Biochemist: The target is an ArnR1-like winged helix-turn-helix domain-containing protein from Nitrososphaeria, with this sequence: MNREPINEDINPIYLNVAITESILLACIKGSSFSEIEFHIPRIIPTSKAVLRKYMHHLINNSFISYNRIRKVYLIEANGWDLLYSIYSQRESLVSDYADLIIKVESNNYDLEYQDKRTGST

The starting minibinder is: QSLNFLSDEILRIILREIFGFKRAAKSLGKEELKKEKKKLNKVFDKLIEENPESKDAIEDIIKHPEKIYKARQ

This is the structural model for those sequences.
């Protein structure tokens, strides 16, 4: 029996900018998953389980892909667009992206500022 | 190639500056764009001064920033 997995595409996925940026940067030069699991947790608070979840989302949305010849993950054109969006959002910064999040929905993405508290002005 | 010789920290700085400049270039006139280019070069000159072992790689990227985009297309 054929089933249509329609509802799975309407749920947004939210990705931390710092974790996503770090994975994308590592994939510019090419990285195996073992290299990503070893290096990224040492510079950003995260876990191997979180990184595996991020890799799944980044691959599924074509931000990165696996290169079988080099046996590494490589950034794709969509991932370059995401890096461009991340880096062109801030003017001044040194900011750690604490207020930004990546929303991924229906093969599109957007950068949103998180509202940490409504009415907090 | 040149990207492989740069630490992720240096690469992050370079990409932030290049992409910020590319975004600004979409909305700036020629005179303001020249000013932004000078500011970009000052940032890269300081980056080279602080990381002399990466000078050749940083300069290659500065001269040919389109290589970053074309490496994946």
């Amino acid at each position: 029996m054929n089933r249509e997995p329609i509802n799975e595409d309407i749920n947004p996925i939210y990705l931390n900018v710092a974790i996503t940026e770090s994975i994308l940067l590592a994939c510019i030069k090419g990285s195996s998953f073992s290299e990503i699991e070893f290096h990224i947790p040492r510079i950003i608070p995260t876990s191997k389980a979180v990184l595996r979840k991020y890799m799944h989302h980044l691959i599924n949305n074509s931000f990165i892909s696996y290169n079988r010849i080099r046996k590494v993950y490589l950034i794709e054109a969509n991932g370059w667009d995401l890096l461009y969006s991340i880096y062109s959002q801030r003017e001044s910064l040194v900011s750690d992206y604490a207020d930004l999040i990546i929303k991924v929905e229906s093969n599109n993405y957007d950068l949103e500022y998180q509202d940490k508290r409504t009415g907090s002005t | 190639q040149s990207l492989n010789f740069l630490s992720d920290e240096i690469l992050r700085i370079i990409l932030r500056e290049i992409f910020g400049f590319k975004r600004a270039a979409k909305s700036l006139g020629k005179e303001e764009l020249k000013k932004e280019k000078k500011k970009l070069n000052k940032v890269f000159d300081k980056l080279i001064e602080e990381n002399p072992e990466s000078k050749d790689a940083i300069e290659d990227i500065i001269k040919h920033p389109e290589k970053i985009y074309k490496a994946r297309q």

Structural biologist: All the structures and outcomes we discuss are computed predictions, and none has been measured experimentally.

Biochemist: Suppose we introduce P65T into the binder. What happens to binding?

Structural biologist: Predicted binding drops sharply. Pro65, in the binder's helix 4, has no steady target contact, yet the threonine variant cannot be placed reliably on the target. Contacts don't explain this; perhaps the rigid proline helps shape the start of that helix.

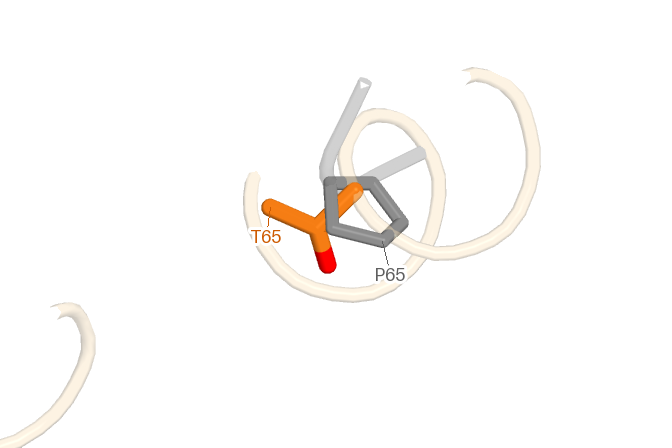
P65T laid onto the parent's pose, with the old side chain gray and the new orange, and no target residue (blue in these close-ups) near enough to draw. Dashes in these pictures mark polar contacts in a single prediction; a bond that most other predictions lack is treated as absent in the text.

Biochemist: Is the F19K variant a weaker or stronger partner for the target?

Structural biologist: Much weaker, the prediction suggests. Phe19, in the binder's helix 1, nestles against the target's Trp80, Leu83, Tyr84 and Tyr87. With lysine, no convincing complex emerges. A charged, flexible chain is probably a poor fit for this largely aromatic patch.

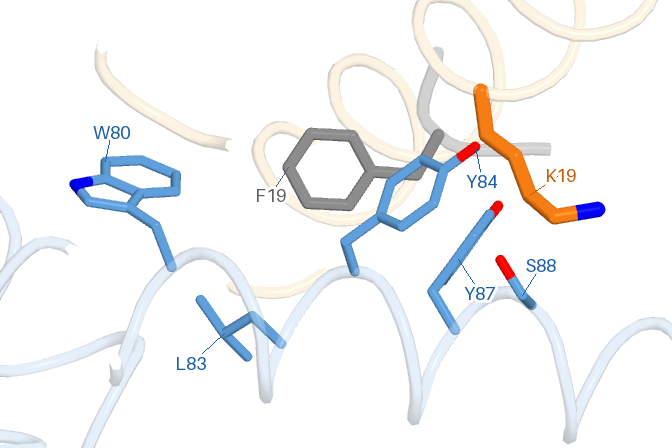
F19K with target residues Trp80, Leu83, Tyr84, Tyr87 and Ser88.

Biochemist: Had the binder carried F19H, would it hold the target more firmly?

Structural biologist: No, far less firmly in the model, and the binding mode is again uncertain. Histidine keeps a flat ring, but it is smaller and more polar than phenylalanine, so a ring alone seems insufficient.

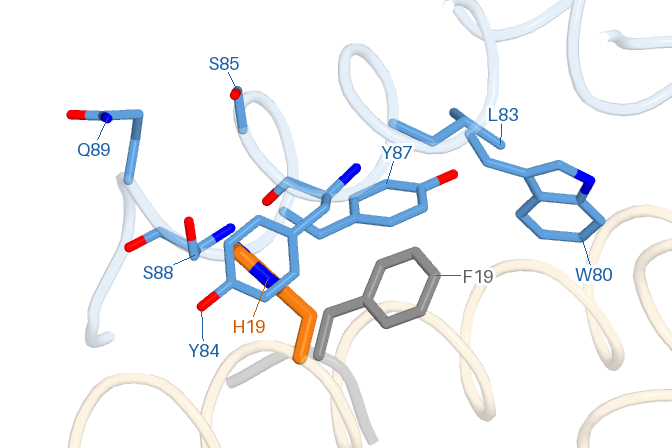
F19H laid onto the parent's pose, with target residues including Trp80, Leu83, Tyr84 and Tyr87.

Biochemist: D8E would impair recognition of the target. True?

Structural biologist: Not true; predicted recognition stays steady. Asp8, in the binder's helix 1, forms a salt bridge with the target's Lys29, while the longer glutamate rests against the target's Ala26 instead. That salt bridge appears dispensable. We keep the aspartate.

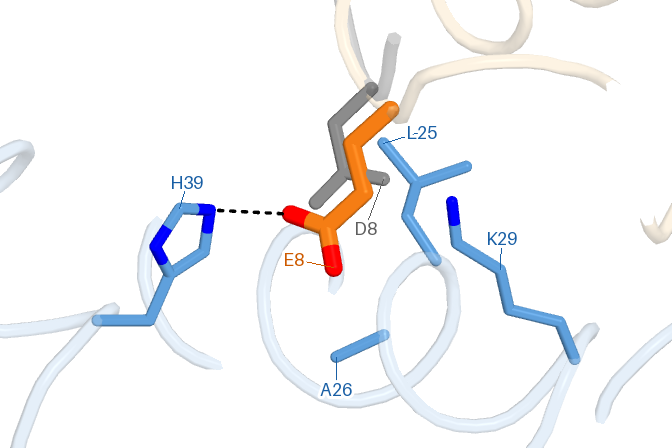
D8E with target residues Leu25, Ala26, Lys29 and His39.

Biochemist: Would L6Y leave binding unaffected?

Structural biologist: No, computed binding falls steeply. Leu6, in the binder's opening loop, hydrogen-bonds through its backbone to the target's Lys29, and the tyrosine variant has no dependable placement. Tyrosine offers the same backbone, so that contact is no explanation; the bulkier side chain may disturb the loop.

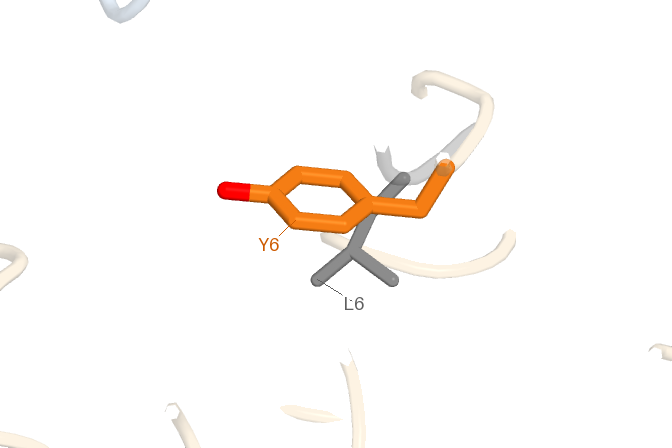
L6Y, with no target residue near enough to draw.

Biochemist: Should the L3Q variant be considered a downgrade from the parent?

Structural biologist: Yes, a large predicted downgrade. Leu3, in the same binder loop, lies against the target's Ile28. With glutamine, the model cannot settle on a complex. A polar amide presumably makes a poor partner for isoleucine's hydrocarbon side chain.

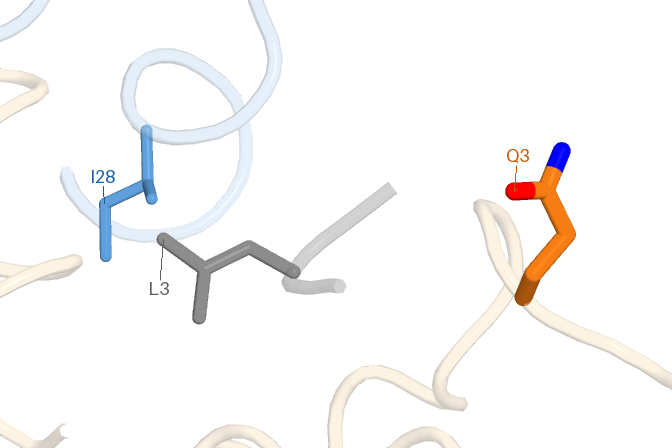
L3Q laid onto the parent's pose, with the target's Ile28.

Biochemist: What happens to binding if we introduce D8F?

Structural biologist: It is predicted to decrease. Phenylalanine trades the salt bridge to the target's Lys29 for packing against its Ser22, Leu25, Ala26, Ile40 and Ile43. But the binder shifts: its Leu3, Leu6 and Arg12 lose their contacts with the target's Ile28, Lys29 and Leu25, respectively. Since glutamate gives up the salt bridge harmlessly, the displacement is the likelier cause.

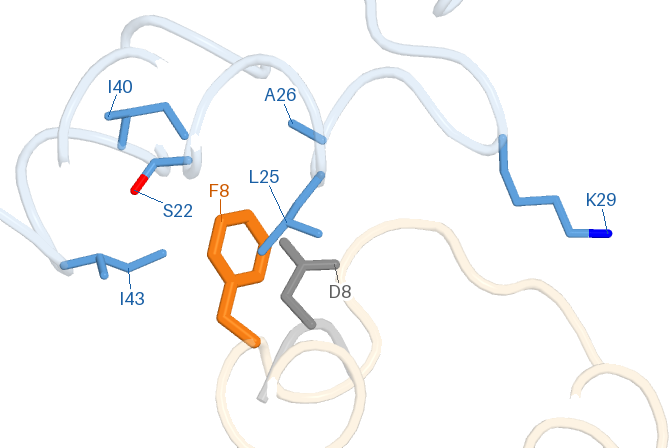
D8F with target residues Ser22, Leu25, Ala26, Lys29, Ile40 and Ile43.

Biochemist: Does F19Y make a stronger or a weaker partner?

Structural biologist: A far weaker one in the prediction, with no trustworthy bound arrangement. Tyrosine adds only a hydroxyl to the ring that contacts the target's Trp80, Leu83, Tyr84 and Tyr87. Taken with lysine and histidine, this suggests the site accepts polar groups poorly.

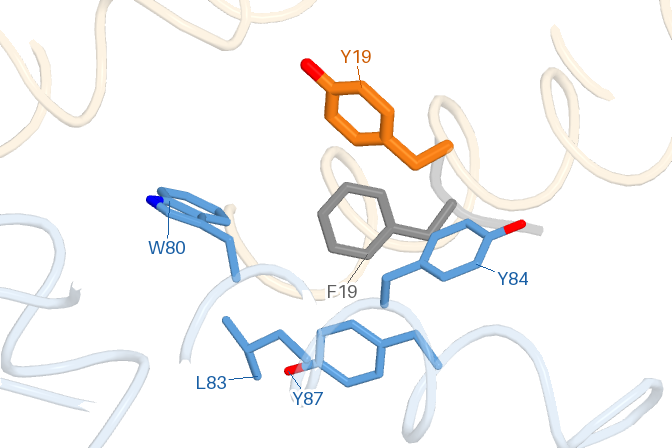
F19Y laid onto the parent's pose, with target residues Trp80, Leu83, Tyr84 and Tyr87.

Biochemist: With K22H, would the binder hold on more firmly?

Structural biologist: Yes, more firmly, as modelled. Lys22, in the binder's helix 1, leans on the target's Tyr84. Histidine preserves that packing and adds a hydrogen bond to the same tyrosine. A compact ring able to do both plausibly suits this partner. This variant becomes the parent.

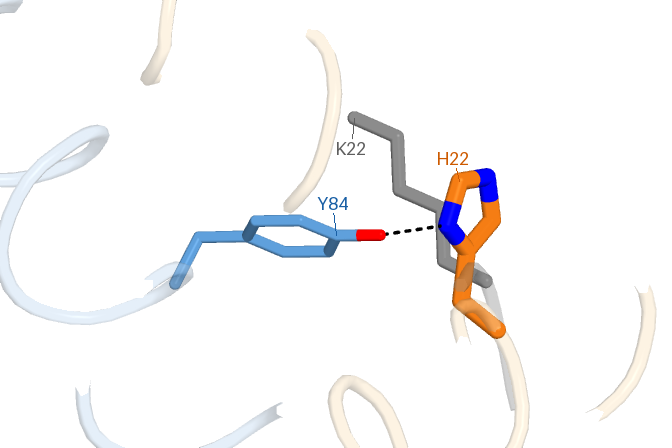
K22H with the target's Tyr84.

Biochemist: I68V would impair recognition. Is that so?

Structural biologist: No, recognition is expected to hold steady. Ile68, in the binder's helix 4, packs against the target's Trp80, whereas the shorter valine only grazes it. That contact seems to contribute little. The parent keeps isoleucine.

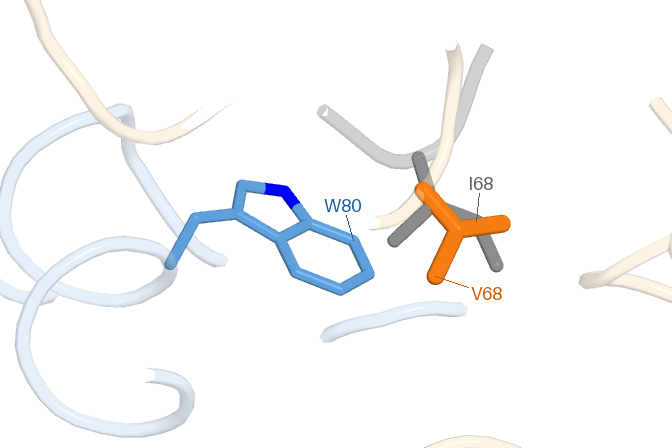
I68V with the target's Trp80.

Biochemist: Is it true that H64L would leave binding unchanged?

Structural biologist: No, predicted binding drops a long way. His64, in the binder's loop before helix 4, has no lasting target contact. Leucine reaches the target's Trp80, but the binder moves. Its Leu3 leaves the target's Ile28 and Trp80, and its His22 loses the hydrogen bond to Tyr84. The new contact apparently costs more than it brings.

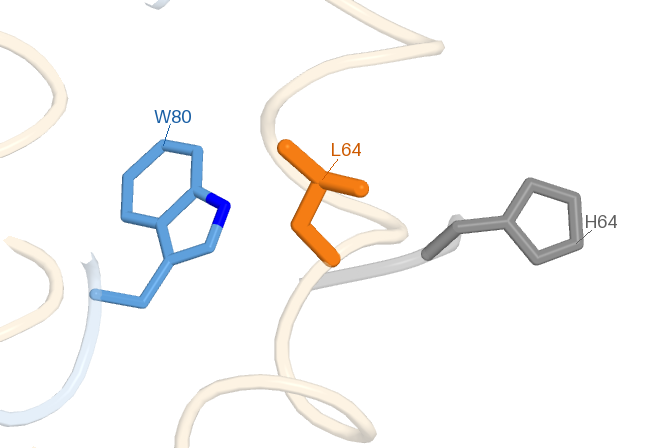
H64L with the target's Trp80, the parent laid onto the variant's pose.

Biochemist: Does R23M count as a downgrade?

Structural biologist: Yes, a severe one by prediction. Arg23, in the binder's helix 1, sits against the target's Ser88. Methionine keeps that contact and also touches the target's Tyr84, so the contacts don't account for the decline. Arginine's charge or polar tip may matter.

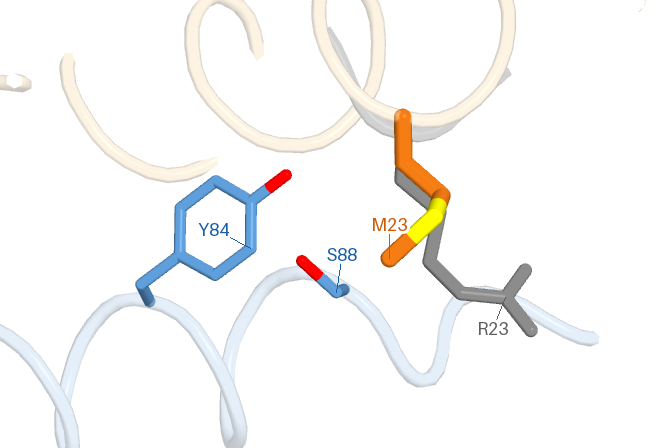
R23M with target residues Tyr84 and Ser88.

Biochemist: Say we introduce R72Y. How does binding respond?

Structural biologist: Computed binding decreases. In the current parent, Arg72 of helix 4 lies against the target's Trp80 and Tyr84 and forms a salt bridge with its Asp81. Tyrosine retains only the Trp80 contact, and the binder's Ala71 loses touch with that tryptophan. Arginine probably fits because it combines a long stem for packing with a positive tip.

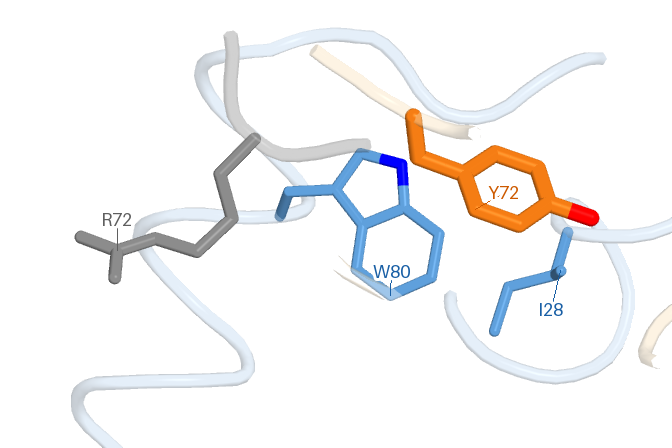
R72Y with target residues Ile28 and Trp80, the parent laid onto the variant's pose.

Biochemist: Is the R12S variant a weaker or stronger partner?

Structural biologist: Considerably weaker, according to the model. Arg12, in the binder's helix 1, makes a salt bridge with the target's Glu21 and packs against its Leu25. The serine variant finds no well-defined position on the target, likely because serine lacks both the charge and the reach.

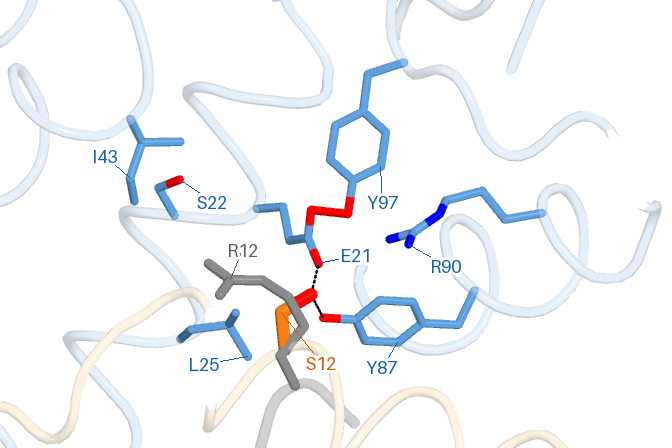
R12S with target residues including Glu21, Ser22, Leu25 and Ile43.

Biochemist: Had the parent carried A71L, would its grip be firmer?

Structural biologist: Yes, the predicted grip is firmer. Ala71, in the binder's helix 4, already touches the target's Trp80, and leucine has the same partner. Its larger nonpolar side chain probably covers the indole ring more fully. This substitution joins K22H in the parent.

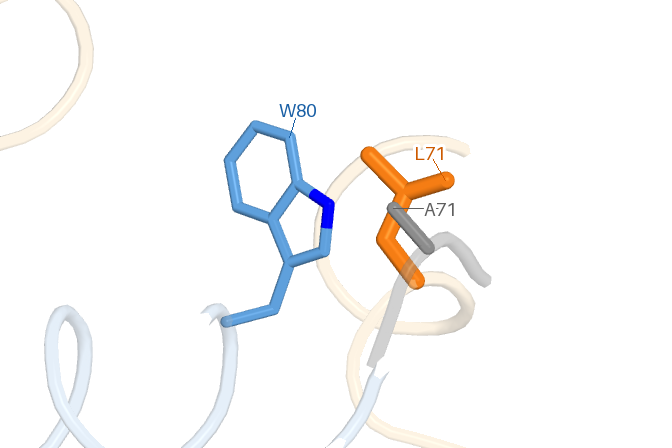
A71L with the target's Trp80.

Biochemist: On this updated parent, H64L would impair recognition. True?

Structural biologist: True, predicted recognition is badly impaired again. Unlike the histidine, Leu64 engages the target's Trp80, and the binder shifts. Its Ile68 gains contact with that tryptophan, but its Leu3 and Leu71 lose theirs, and its His22 no longer hydrogen-bonds to the target's Tyr84. On both parents, Leu64 seems to compete with an established arrangement.

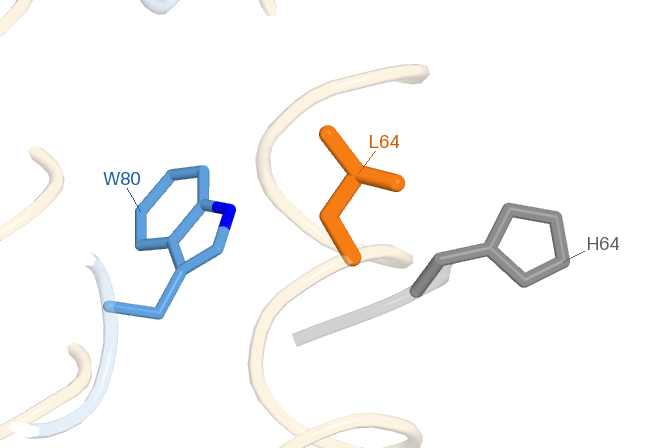
H64L with the target's Trp80, the updated parent laid onto the variant's pose.

Biochemist: Would binding be unaffected by N4A?

Structural biologist: Yes, essentially unaffected in the prediction. Asn4, in the binder's opening loop, just brushes the target's Ile28 and Lys29, while alanine packs against Lys29. The binder's Asp8 gains contact with the target's Leu25, and its Leu6 loses the backbone hydrogen bond to Lys29. These changes may cancel. Asparagine stays.

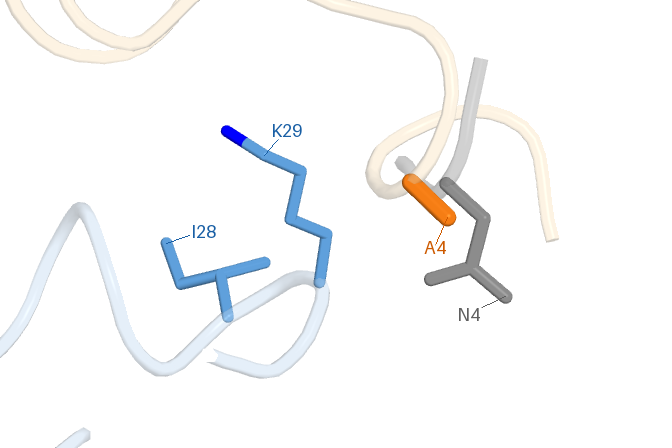
N4A with target residues Ile28 and Lys29.

Biochemist: Should we regard E59K as a downgrade?

Structural biologist: No, it is predicted to be a lateral move. Neither glutamate nor lysine at this position in the binder's helix 3 makes a persistent target contact, which probably explains why reversing the charge matters so little. The parent is unchanged.

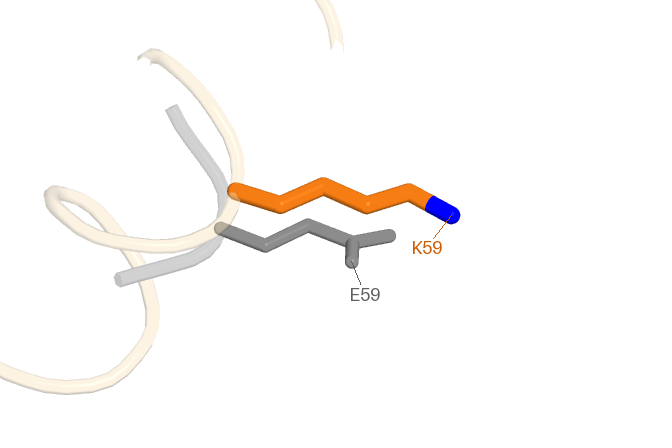
E59K, with no target residue near enough to draw.

Biochemist: And if we introduce H22R, what happens to binding?

Structural biologist: Modelled binding decreases greatly. Arginine still packs against the target's Tyr84 but lacks histidine's hydrogen bond, and added packing between the binder's Arg12 and the target's Glu21 does not make up the difference. The original lysine also lacks that bond, so histidine's geometry seems to suit the site better than a long, positive chain. We keep histidine.

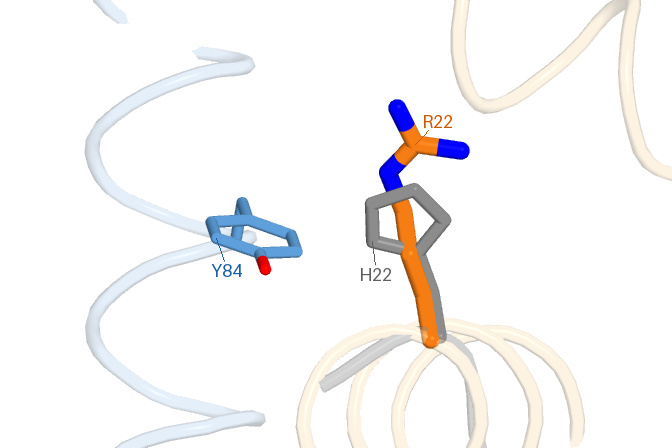
H22R with the target's Tyr84.

Biochemist: Which design comes out best overall?

Structural biologist: The one carrying K22H and A71L, which is predicted to bind far better than the starting design, with a confidently modelled interface. Its sequence is: QSLNFLSDEILRIILREIFGFHRAAKSLGKEELKKEKKKLNKVFDKLIEENPESKDAIEDIIKHPEKIYKLRQ

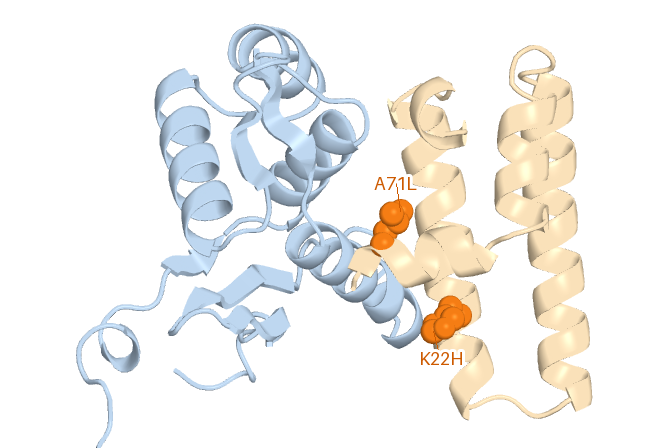
The whole final complex, with the target pale blue, the binder pale orange and the substituted side chains His22 and Leu71 as orange spheres.

Biochemist: So what does this target want from a binder?

Structural biologist: The predictions favor nonpolar packing on the target's helical patch of Trp80, Leu83, Tyr84 and Tyr87. The binder's Phe19 sits at its center, and even tyrosine is a poor replacement. Leucine is preferred to alanine at binder position 71, against Trp80, and histidine at position 22, where it both packs and hydrogen-bonds with Tyr84. The binder's Leu3 supplies a nonpolar partner for the target's Ile28 and Trp80. Its Leu11, Leu15 and Arg16 also contact the target, though no variant probes them.

Around that core, the predictions favor arginine at binder positions 12 and 72, paired with the target's Glu21 and Asp81, and at position 23, beside its Ser88. Binder positions 4, 59 and 68 tolerate the substitutions tried, and position 8 takes either acidic residue.

They argue against polar replacements for the binder's Leu3 or Phe19, and against changing its Leu6 or Pro65 casually just because those side chains show no steady contact. They also argue against hydrophobic additions that displace the binder, as phenylalanine at position 8 and leucine at position 64 do: a new contact seems worthwhile only when the existing interface survives it.